Scientist: The feature that stands out on this target is an exposed tyrosine in a loop, with a second loop tyrosine and a neighbouring arginine-tryptophan pair close by. The target is a CwlJ-like spore germination cell wall hydrolase from Betaproteobacteria, possibly just one domain of it.
Target sequence: MPPTKQADVLARTIWGEAGGEAEPEAAMRAVACVVLNRVKRQTYWGKTIAEVCRKPYQFSCWNSGSTRLPAMRAADARTPNFTLACQIAQLAVQDQLPDSTQAATHFYAPKLVAPPRWAQGRASCARIGGHLFFNNIP
The binder is a 74-residue minibinder of three helices and a short tail.
Starting binder: DDRREIAAMIRELARKLDAEDKAGRPPEAYKIFIRSRKALVRFLRRRGRRVSGRLRREAERAFNALAAQFLPNQ

Backbone model:
């Protein structure tokens, strides 16, 4: 059975953000949680899972010039960790994914980028995989 | 020249994003970023091949660096 558009977009998003990590399951689950938490807020971030994932410049794997984008679009059952991403996305769209992030709405990868302005002076609420997560950003 | 105009767009965007960040207005910062991004796209389209591929990539990297600084989940 083909995945819904919501599940497919979410799978590609979490794979693009975290599918290459050493512990990809926990990292991809956490990114999915951020998407779900943003949907719950019903703010300018988007109203549905797919809208949140694809909101321009909100998840960098989708940004213009992203080196991840060709692989994200081509990913299938042979792609490492993509089946896992799809399984996590299915749990998320079925409202069966427990929140591992303490309601985080933001994250960044400190080994890849300097602390963003929105993170400076604020404590992260979780570190999962290569990302710091934040639930205290306005 | 085109490099100077692109640099001016980036500086103005950085100034505006800094102001919105200090004012605690993330939705406005986002709107400003998207408008400036669209302005860059229009500028590059009008110039066509007169803007080198290297300059285009530099502009893209600079815009993405500002996104990494001010926008979430980068």
């Amino acid at each position: 059975m083909p995945p819904t558009k919501q599940a497919d977009v979410l799978a590609r998003t979490i794979w693009g953000e975290a599918g290459g990590e050493a512990e990809p399951e926990a990292a991809m689950r956490a990114v999915a949680c951020v998407v779900l938490n943003r949907v719950k807020r019903q703010t300018y971030w988007g109203k549905t899972i797919a809208e949140v994932c694809r909101k321009p410049y909100q998840f960098s794997c989708w940004n213009s010039g992203s080196t991840r984008l060709p692989a994200m679009r081509a990913a299938d059952a042979r792609t490492p960790n993509f089946t896992l991403a799809c399984q996590i996305a299915q749990l998320a769209v079925q409202d069966q994914l427990p929140d591992s992030t303490q309601a985080a709405t933001h994250f960044y990868a400190p080994k890849l980028v300097a602390p963003p302005r929105w993170a400076q002076g604020r404590a992260s609420c979780a570190r999962i995989g290569g990302h710091l997560f934040f639930n205290n950003i306005p | 020249d085109d490099r100077r105009e692109i640099a001016a767009m980036i500086r103005e965007l950085a100034r505006k994003l800094d102001a919105e960040d200090k004012a605690g207005r993330p939705p406005e910062a986002y709107k400003i970023f998207i408008r400036s991004r669209k302005a860059l796209v229009r500028f590059l389209r009008r110039r066509g091949r007169r803007v080198s591929g290297r300059l285009r990539r530099e502009a893209e990297r600079a815009f993405n660096a500002l996104a990494a600084q001010f926008l979430p989940n980068q």
How does that starting template sit on the tyrosine?

Colleague: That tyrosine is the target's Y57. The binder's F33 and R37, both on helix 2, lie against it, and R37 also H-bonds to it. Y30 covers the target's Y44, K55, P56 and Q58. D18 and D21 on helix 1 form salt bridges with the target's R117, and the tail residues N73 and Q74 H-bond along the target's 57-60 stretch. No binder here has been made or tested: the structures and the effects on binding are all predictions.

Scientist: Start with P26G/L71P/Q74H, at the start of helix 2, the end of helix 3 and the tail. What's it likely to do to binding?

Colleague: Likely diminish it, by a wide margin, so the template stays. In the template, L71's backbone H-bonds to the target's W118; P71 only lies against W118. H74 picks up contacts with the target's Q58, F59, S60 and F107, but D21 loses its salt bridge with R117, and Y30 comes away from P56 and Q58. G26 merely brushes Y44. My inference is that proline disturbs the end of helix 3, though three substitutions arrive together.

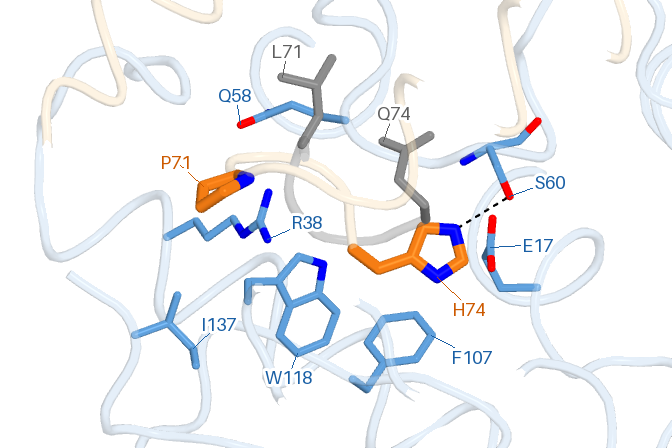
Close-up of Q74H and L71P, with the old side chains in gray, the new ones in orange, and target residues including Q58, S60, F107 and W118 in blue. Only one of the repeated predictions is pictured each time, with dashes for its possible hydrogen bonds; only those that persist from model to model count as bonds in the text.

Scientist: Is Y30N/E60D/F70P an upgrade? Y30 is on helix 2, the other two on helix 3.

Colleague: No, a marked downgrade by prediction, and the template is kept. Y30 covers Y44, K55, P56 and Q58 and H-bonds to P56's backbone, F70 rests on R117, and E60 only grazes S64. For this mutant the model settles on no reliable placement, so there are no new contacts to interpret. A small polar asparagine probably can't replace a tyrosine ring, but F70P may do as much harm, and nothing here separates them.

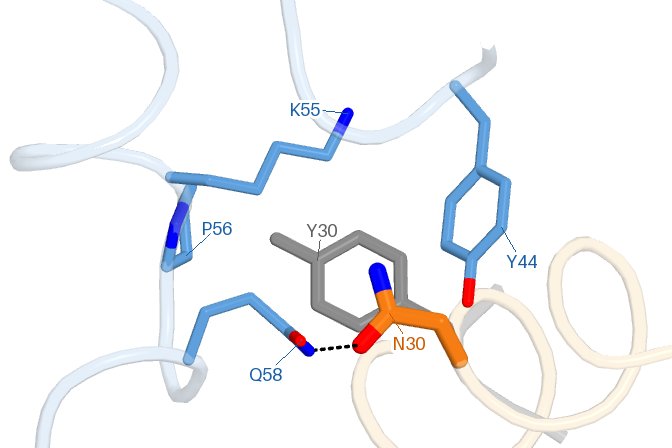
Close-up of Y30N, with the target's Y44, K55, P56 and Q58.

Scientist: How would R37L/E60N/Q74W change the binder's engagement with the target?

Colleague: It's predicted to weaken engagement severely, so the template doesn't change. L37 still lies against Y57 but loses R37's H-bonds to Y57 and S64. In the tail, Q74 H-bonds to N63, S60 and Y57's backbone; W74 swaps all that for contact with S60 and V113. N60 does little more than E60 did. N64 gains an H-bond to Y57, and A67 now touches it. The likely cost is polar partners left unmatched, at position 37, 74 or both.

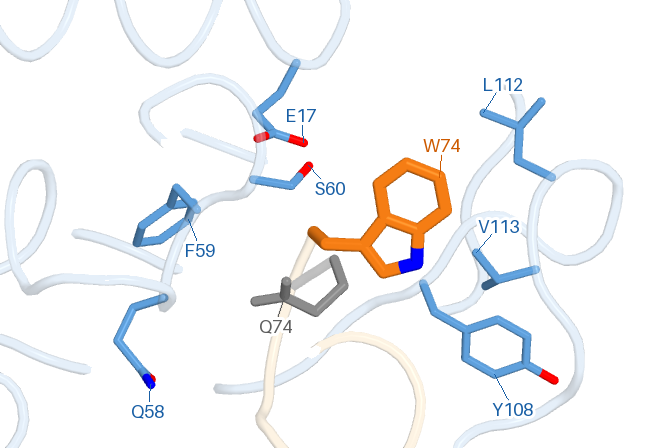
Close-up of Q74W, with target residues including S60, Y108, L112 and V113.

Scientist: Now a gentler set, Y30F/F33M/N64Q. What's it likely to do to binding?

Colleague: Likely diminish it, clearly though not drastically. The template holds. F30 keeps its place on Y44, K55 and Q58 but loses the H-bond to P56's backbone. M33 still sits on Y57, and Q64 still H-bonds to S64's backbone. In the tail, N73 loses its backbone pairing with S60 and F107. The missing hydroxyl at position 30 is a plausible cause, but not an isolated one.

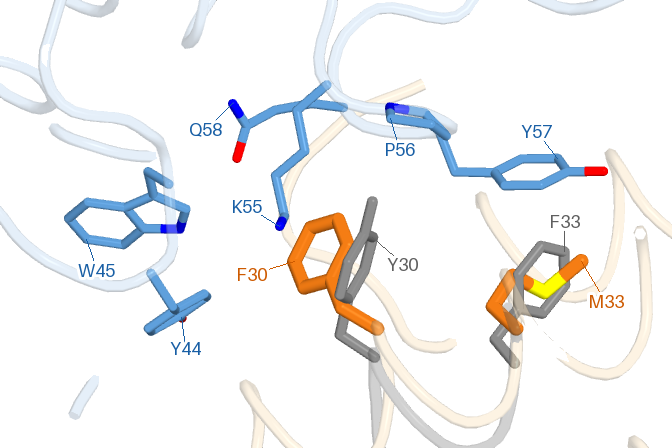
Close-up of Y30F and F33M, with target residues including Y44, K55, P56 and Y57.

Scientist: Is Y30S/Q74N an upgrade?

Colleague: No, a downgrade, the model expects, and the template remains. S30 keeps one H-bond, to Q58, and gives up the broad cover over Y44, K55 and P56. N74 still touches S60 but has none of Q74's H-bonds. Serine is probably too small for the surface that Y30 covers, although the shorter side chain at 74 could share the blame.

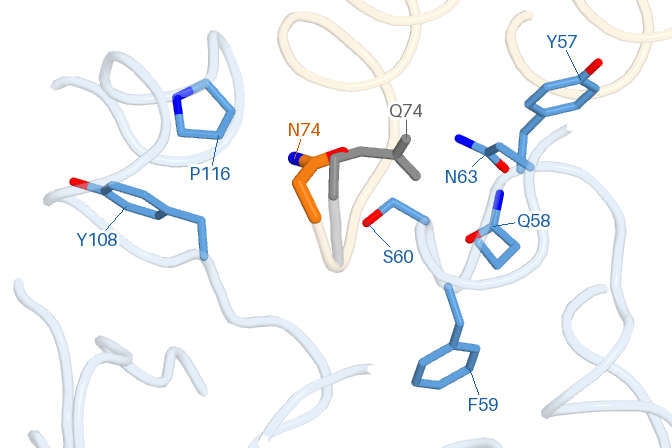
Close-up of Q74N, with target residues including Y57, S60 and N63.

Scientist: How would K22R/N73L change engagement? K22 is on helix 1, N73 in the tail.

Colleague: It weakens engagement, according to the prediction, so the template stands. K22 only skims R117, and R22 has no lasting contact. N73's side chain H-bonds to the backbone of Q58 and F107. L73 touches more residues, R38, Q58, F59, H106 and F107, yet makes none of those H-bonds, and Q74 loses its own to N63 and Y57's backbone. Leucine's nonpolar side chain can't H-bond, which probably matters among so many polar groups.

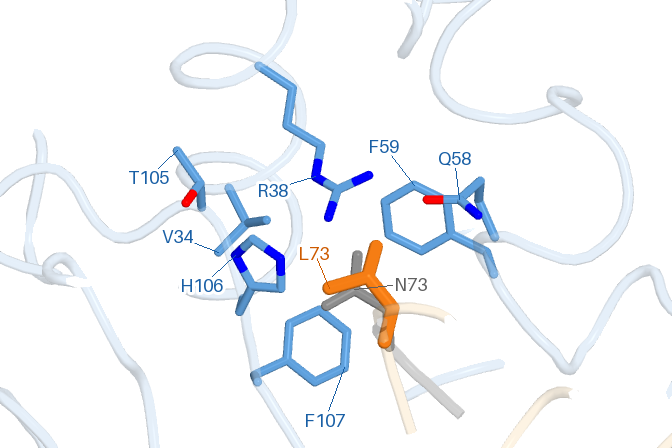
Close-up of N73L, with target residues including R38, Q58, F59, H106 and F107.

Scientist: One substitution by itself: P72M, where the tail begins. What's it likely to do to binding?

Colleague: Likely enhance it, so P72M becomes the new template. P72 rests on R38, Q58 and H106. M72 instead reaches Y57 and S60, and its backbone H-bonds to W118, taking over from L71's. I34 and A67 now touch Y57 too, and P26 meets P138. There are losses, including R37's H-bond to S64. A long, flexible, nonpolar side chain probably suits the tyrosine ring.

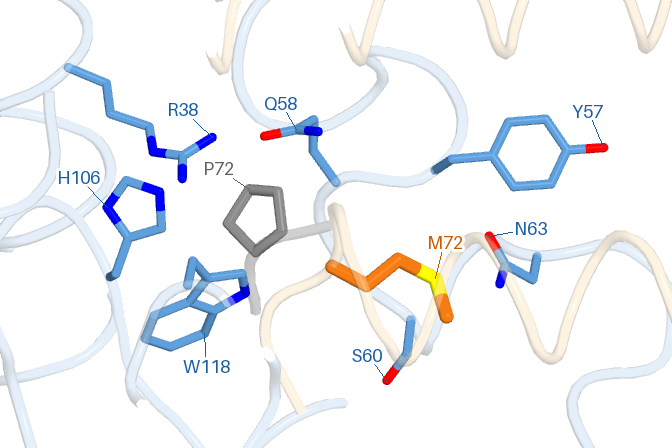
Close-up of P72M, with target residues including Y57, S60, H106 and W118.

Scientist: On that template, is P27E/R37H an upgrade? Both are on helix 2.

Colleague: Yes, a predicted upgrade, and both substitutions are carried forward. The contacts don't explain it, though. E27 lies against Y44 just as P27 did. H37 keeps the H-bond to Y57 but no longer lies against the ring, and I34 loses touch with Y57. Neither substitution can be credited alone.

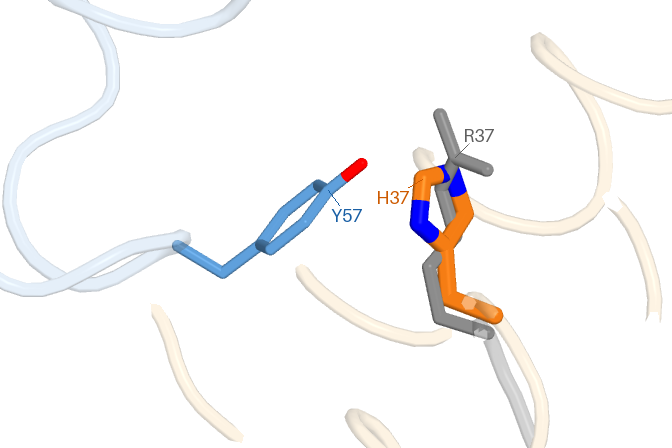
Close-up of R37H, with the target's Y57.

Scientist: How would D21W/N73W, two large aromatics, change engagement?

Colleague: It weakens engagement badly in the model, so the template with E27 and H37 is kept. W21 spreads over R117, W118, I137 and P138 but gives up D21's salt bridge with R117. W73 touches Y57, S60 and N63, while N73's H-bonds to Q58, S60 and F107 all go. M72 is also displaced from Y57 and S60. Tryptophan is probably too bulky for the place asparagine holds in the tail, but W21 may contribute.

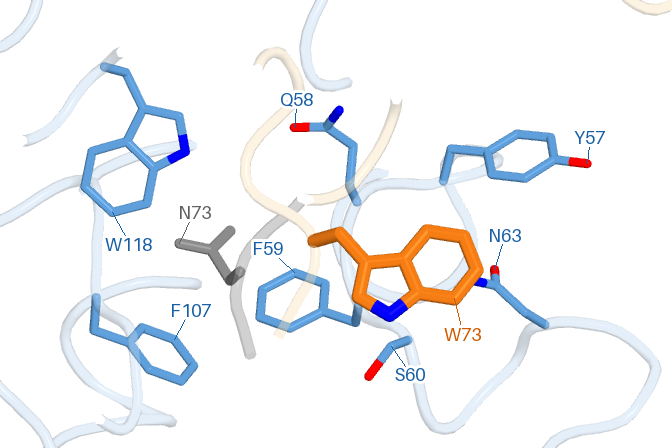
Close-up of N73W, with target residues including Y57, S60, N63 and F107.

Scientist: What's A67Q/N73R likely to do to binding?

Colleague: Likely diminish it, and heavily. No change to the template. Q67, on helix 3, looks fine: it stays on Y57 and adds an H-bond to that residue's backbone. R73 is another matter, with only faint contact with Q58, S60, F107 and W118 where N73 has a set of H-bonds. M72 also leaves Y57. The long, charged arginine seems a poor stand-in for a compact amide, though the pair isn't separated.

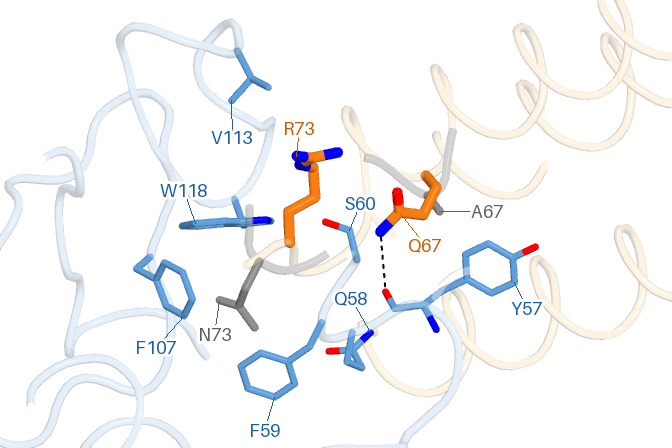
Close-up of N73R and A67Q, with target residues including Y57, Q58, S60 and F107.

Scientist: Is E27D/F70A an upgrade?

Colleague: No, a steep downgrade by prediction, and the template survives. D27 still meets Y44. F70 lies on R117, whereas A70 has just a light touch on W118. Losing the large ring over R117 is the likelier cause, but the shorter acid at 27 isn't ruled out.

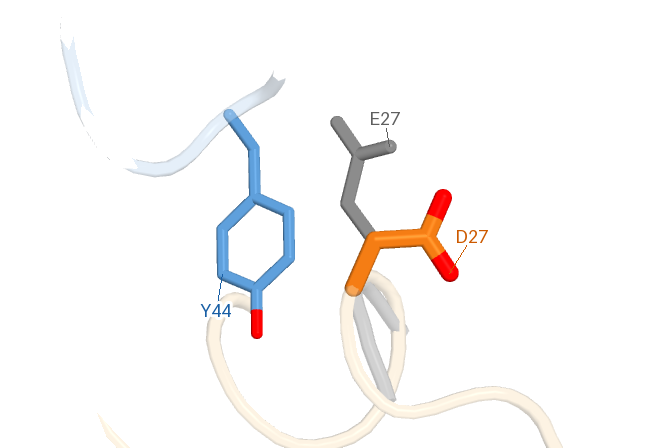
Close-up of E27D, with the target's Y44.

Scientist: How would D21A/P26G/Q69F change engagement? Q69 is on helix 3, beside F70.

Colleague: It strengthens engagement, the model predicts, and all three substitutions join the template. F69 lies on P116 and R117 and keeps the backbone pairing with R117 that Q69 has. A21 loses the salt bridge but still touches R117, and G26 has only slight contact with Y44 and P138. I34 returns to Y57, M72 gains N63, and H37 loses its H-bond to Y57. An aromatic ring plausibly suits a proline next to an arginine, though the gain belongs to the trio.

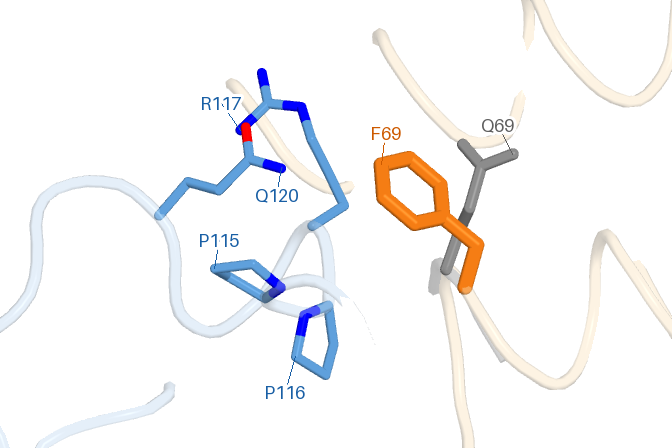
Close-up of Q69F, with the target's P115, P116, R117 and Q120.

Scientist: What's E27K, a full charge reversal, likely to do to binding?

Colleague: Likely nothing, so the template keeps E27. K27 rests on Y44 as E27 does. Y44 is uncharged, so the sign of the charge probably matters little there.

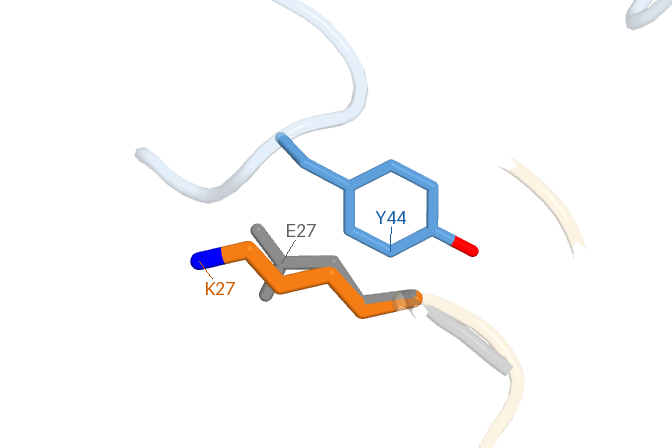
Close-up of E27K, with the target's Y44.

Scientist: Is N73Q an upgrade?

Colleague: No, more of a sidegrade in the prediction, and N73 stays in the template. Q73 keeps the backbone pairing with Q58 and S60 and its side chain's H-bond to F107's backbone. It loses the one to Q58's backbone but gains contact with R38 and H106, while Q74 loses its backbone pairing with F107. Glutamine carries the same amide group, which probably explains why so much survives.

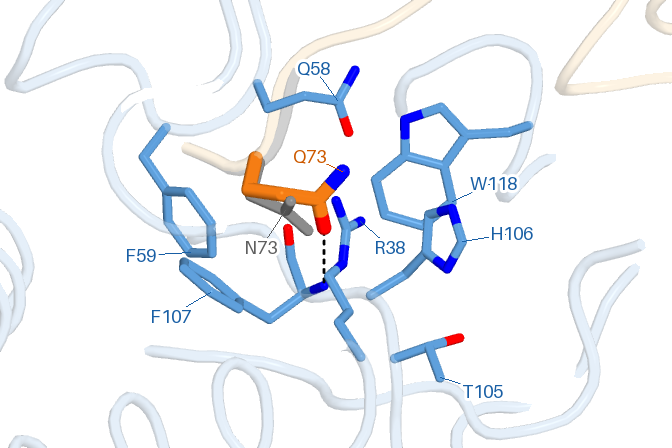
Close-up of N73Q, with target residues including R38, Q58, H106 and F107.

Scientist: How would N64D, on helix 3, change engagement?

Colleague: It leaves engagement about the same, as far as the model can tell, so the template keeps N64. In this template N64 makes only faint contact with Y57, N63 and S64, and D64 is much the same with Y57 and N63. With so little contact to begin with, there's probably little to lose.

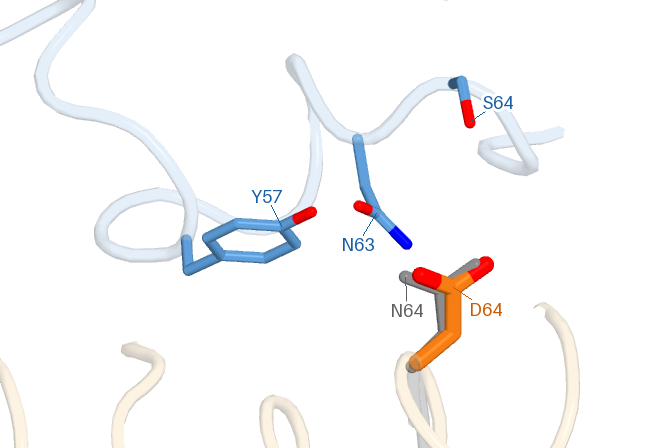
Close-up of N64D, with the target's Y57, N63 and S64.

Scientist: And F69Y/N73R: what's it likely to do to binding?

Colleague: Likely diminish it, by a large amount, leaving the template as it was. Y69 keeps every contact of F69 and adds an H-bond to Q120. R73 H-bonds to Q58 and H106 but sits close to R38, and N73's H-bonds to S60 and F107's backbone are gone. Two positive charges side by side probably repel, although the substitutions aren't tested apart.

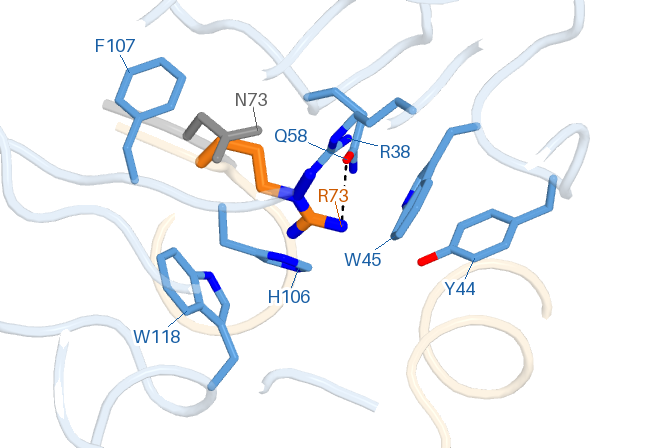
Close-up of N73R, with target residues including R38, Q58, H106 and F107.

Scientist: So which design ends up on top?

Colleague: The template that includes D21A/P26G/Q69F. It differs from the start by D21A/P26G/P27E/R37H/Q69F/P72M, and it's predicted to be far better than the start.
Final binder: DDRREIAAMIRELARKLDAEAKAGRGEEAYKIFIRSHKALVRFLRRRGRRVSGRLRREAERAFNALAAFFLMNQ

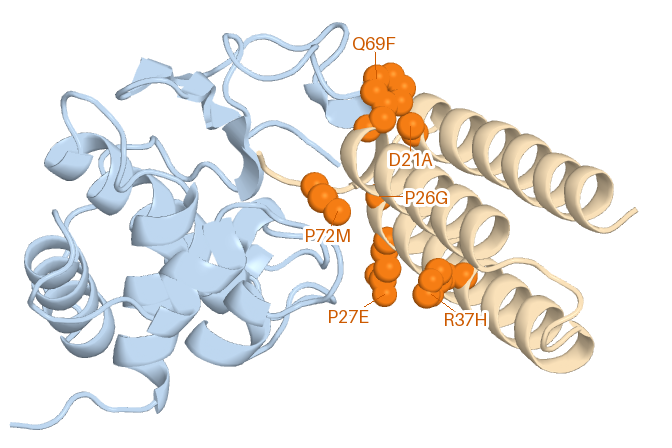
The whole final complex, with the target in pale blue, the binder in pale orange, and the side chains that differ from the start as orange spheres.

Scientist: What does this target want from a binder, then?

Colleague: The predictions favor nonpolar cover on Y57, from F33, I34, A67 and M72. P72M is the clearest lesson, because it's predicted to help on its own.

At position 30 they favor a full tyrosine, which covers Y44, K55 and Q58 and H-bonds to P56's backbone. Asparagine, serine and phenylalanine all appear in weaker mutants, always with other substitutions.

Around R117, they favor aromatic rings at 69 and 70, with D18 keeping its salt bridge. D21 seems dispensable once F69 is there, though that rests on a combined change.

In the tail, position 73 wants a compact amide: glutamine is tolerated, while leucine, tryptophan and arginine turn up only in losing combinations. Q74 is best left alone, with the same caveat. Positions 27 and 64 look forgiving, at least to E27K and N64D.

Avoid proline late in helix 3, positive charge near R38, and bulk at 73. Adding contacts isn't enough if the tail's H-bonds are lost in exchange.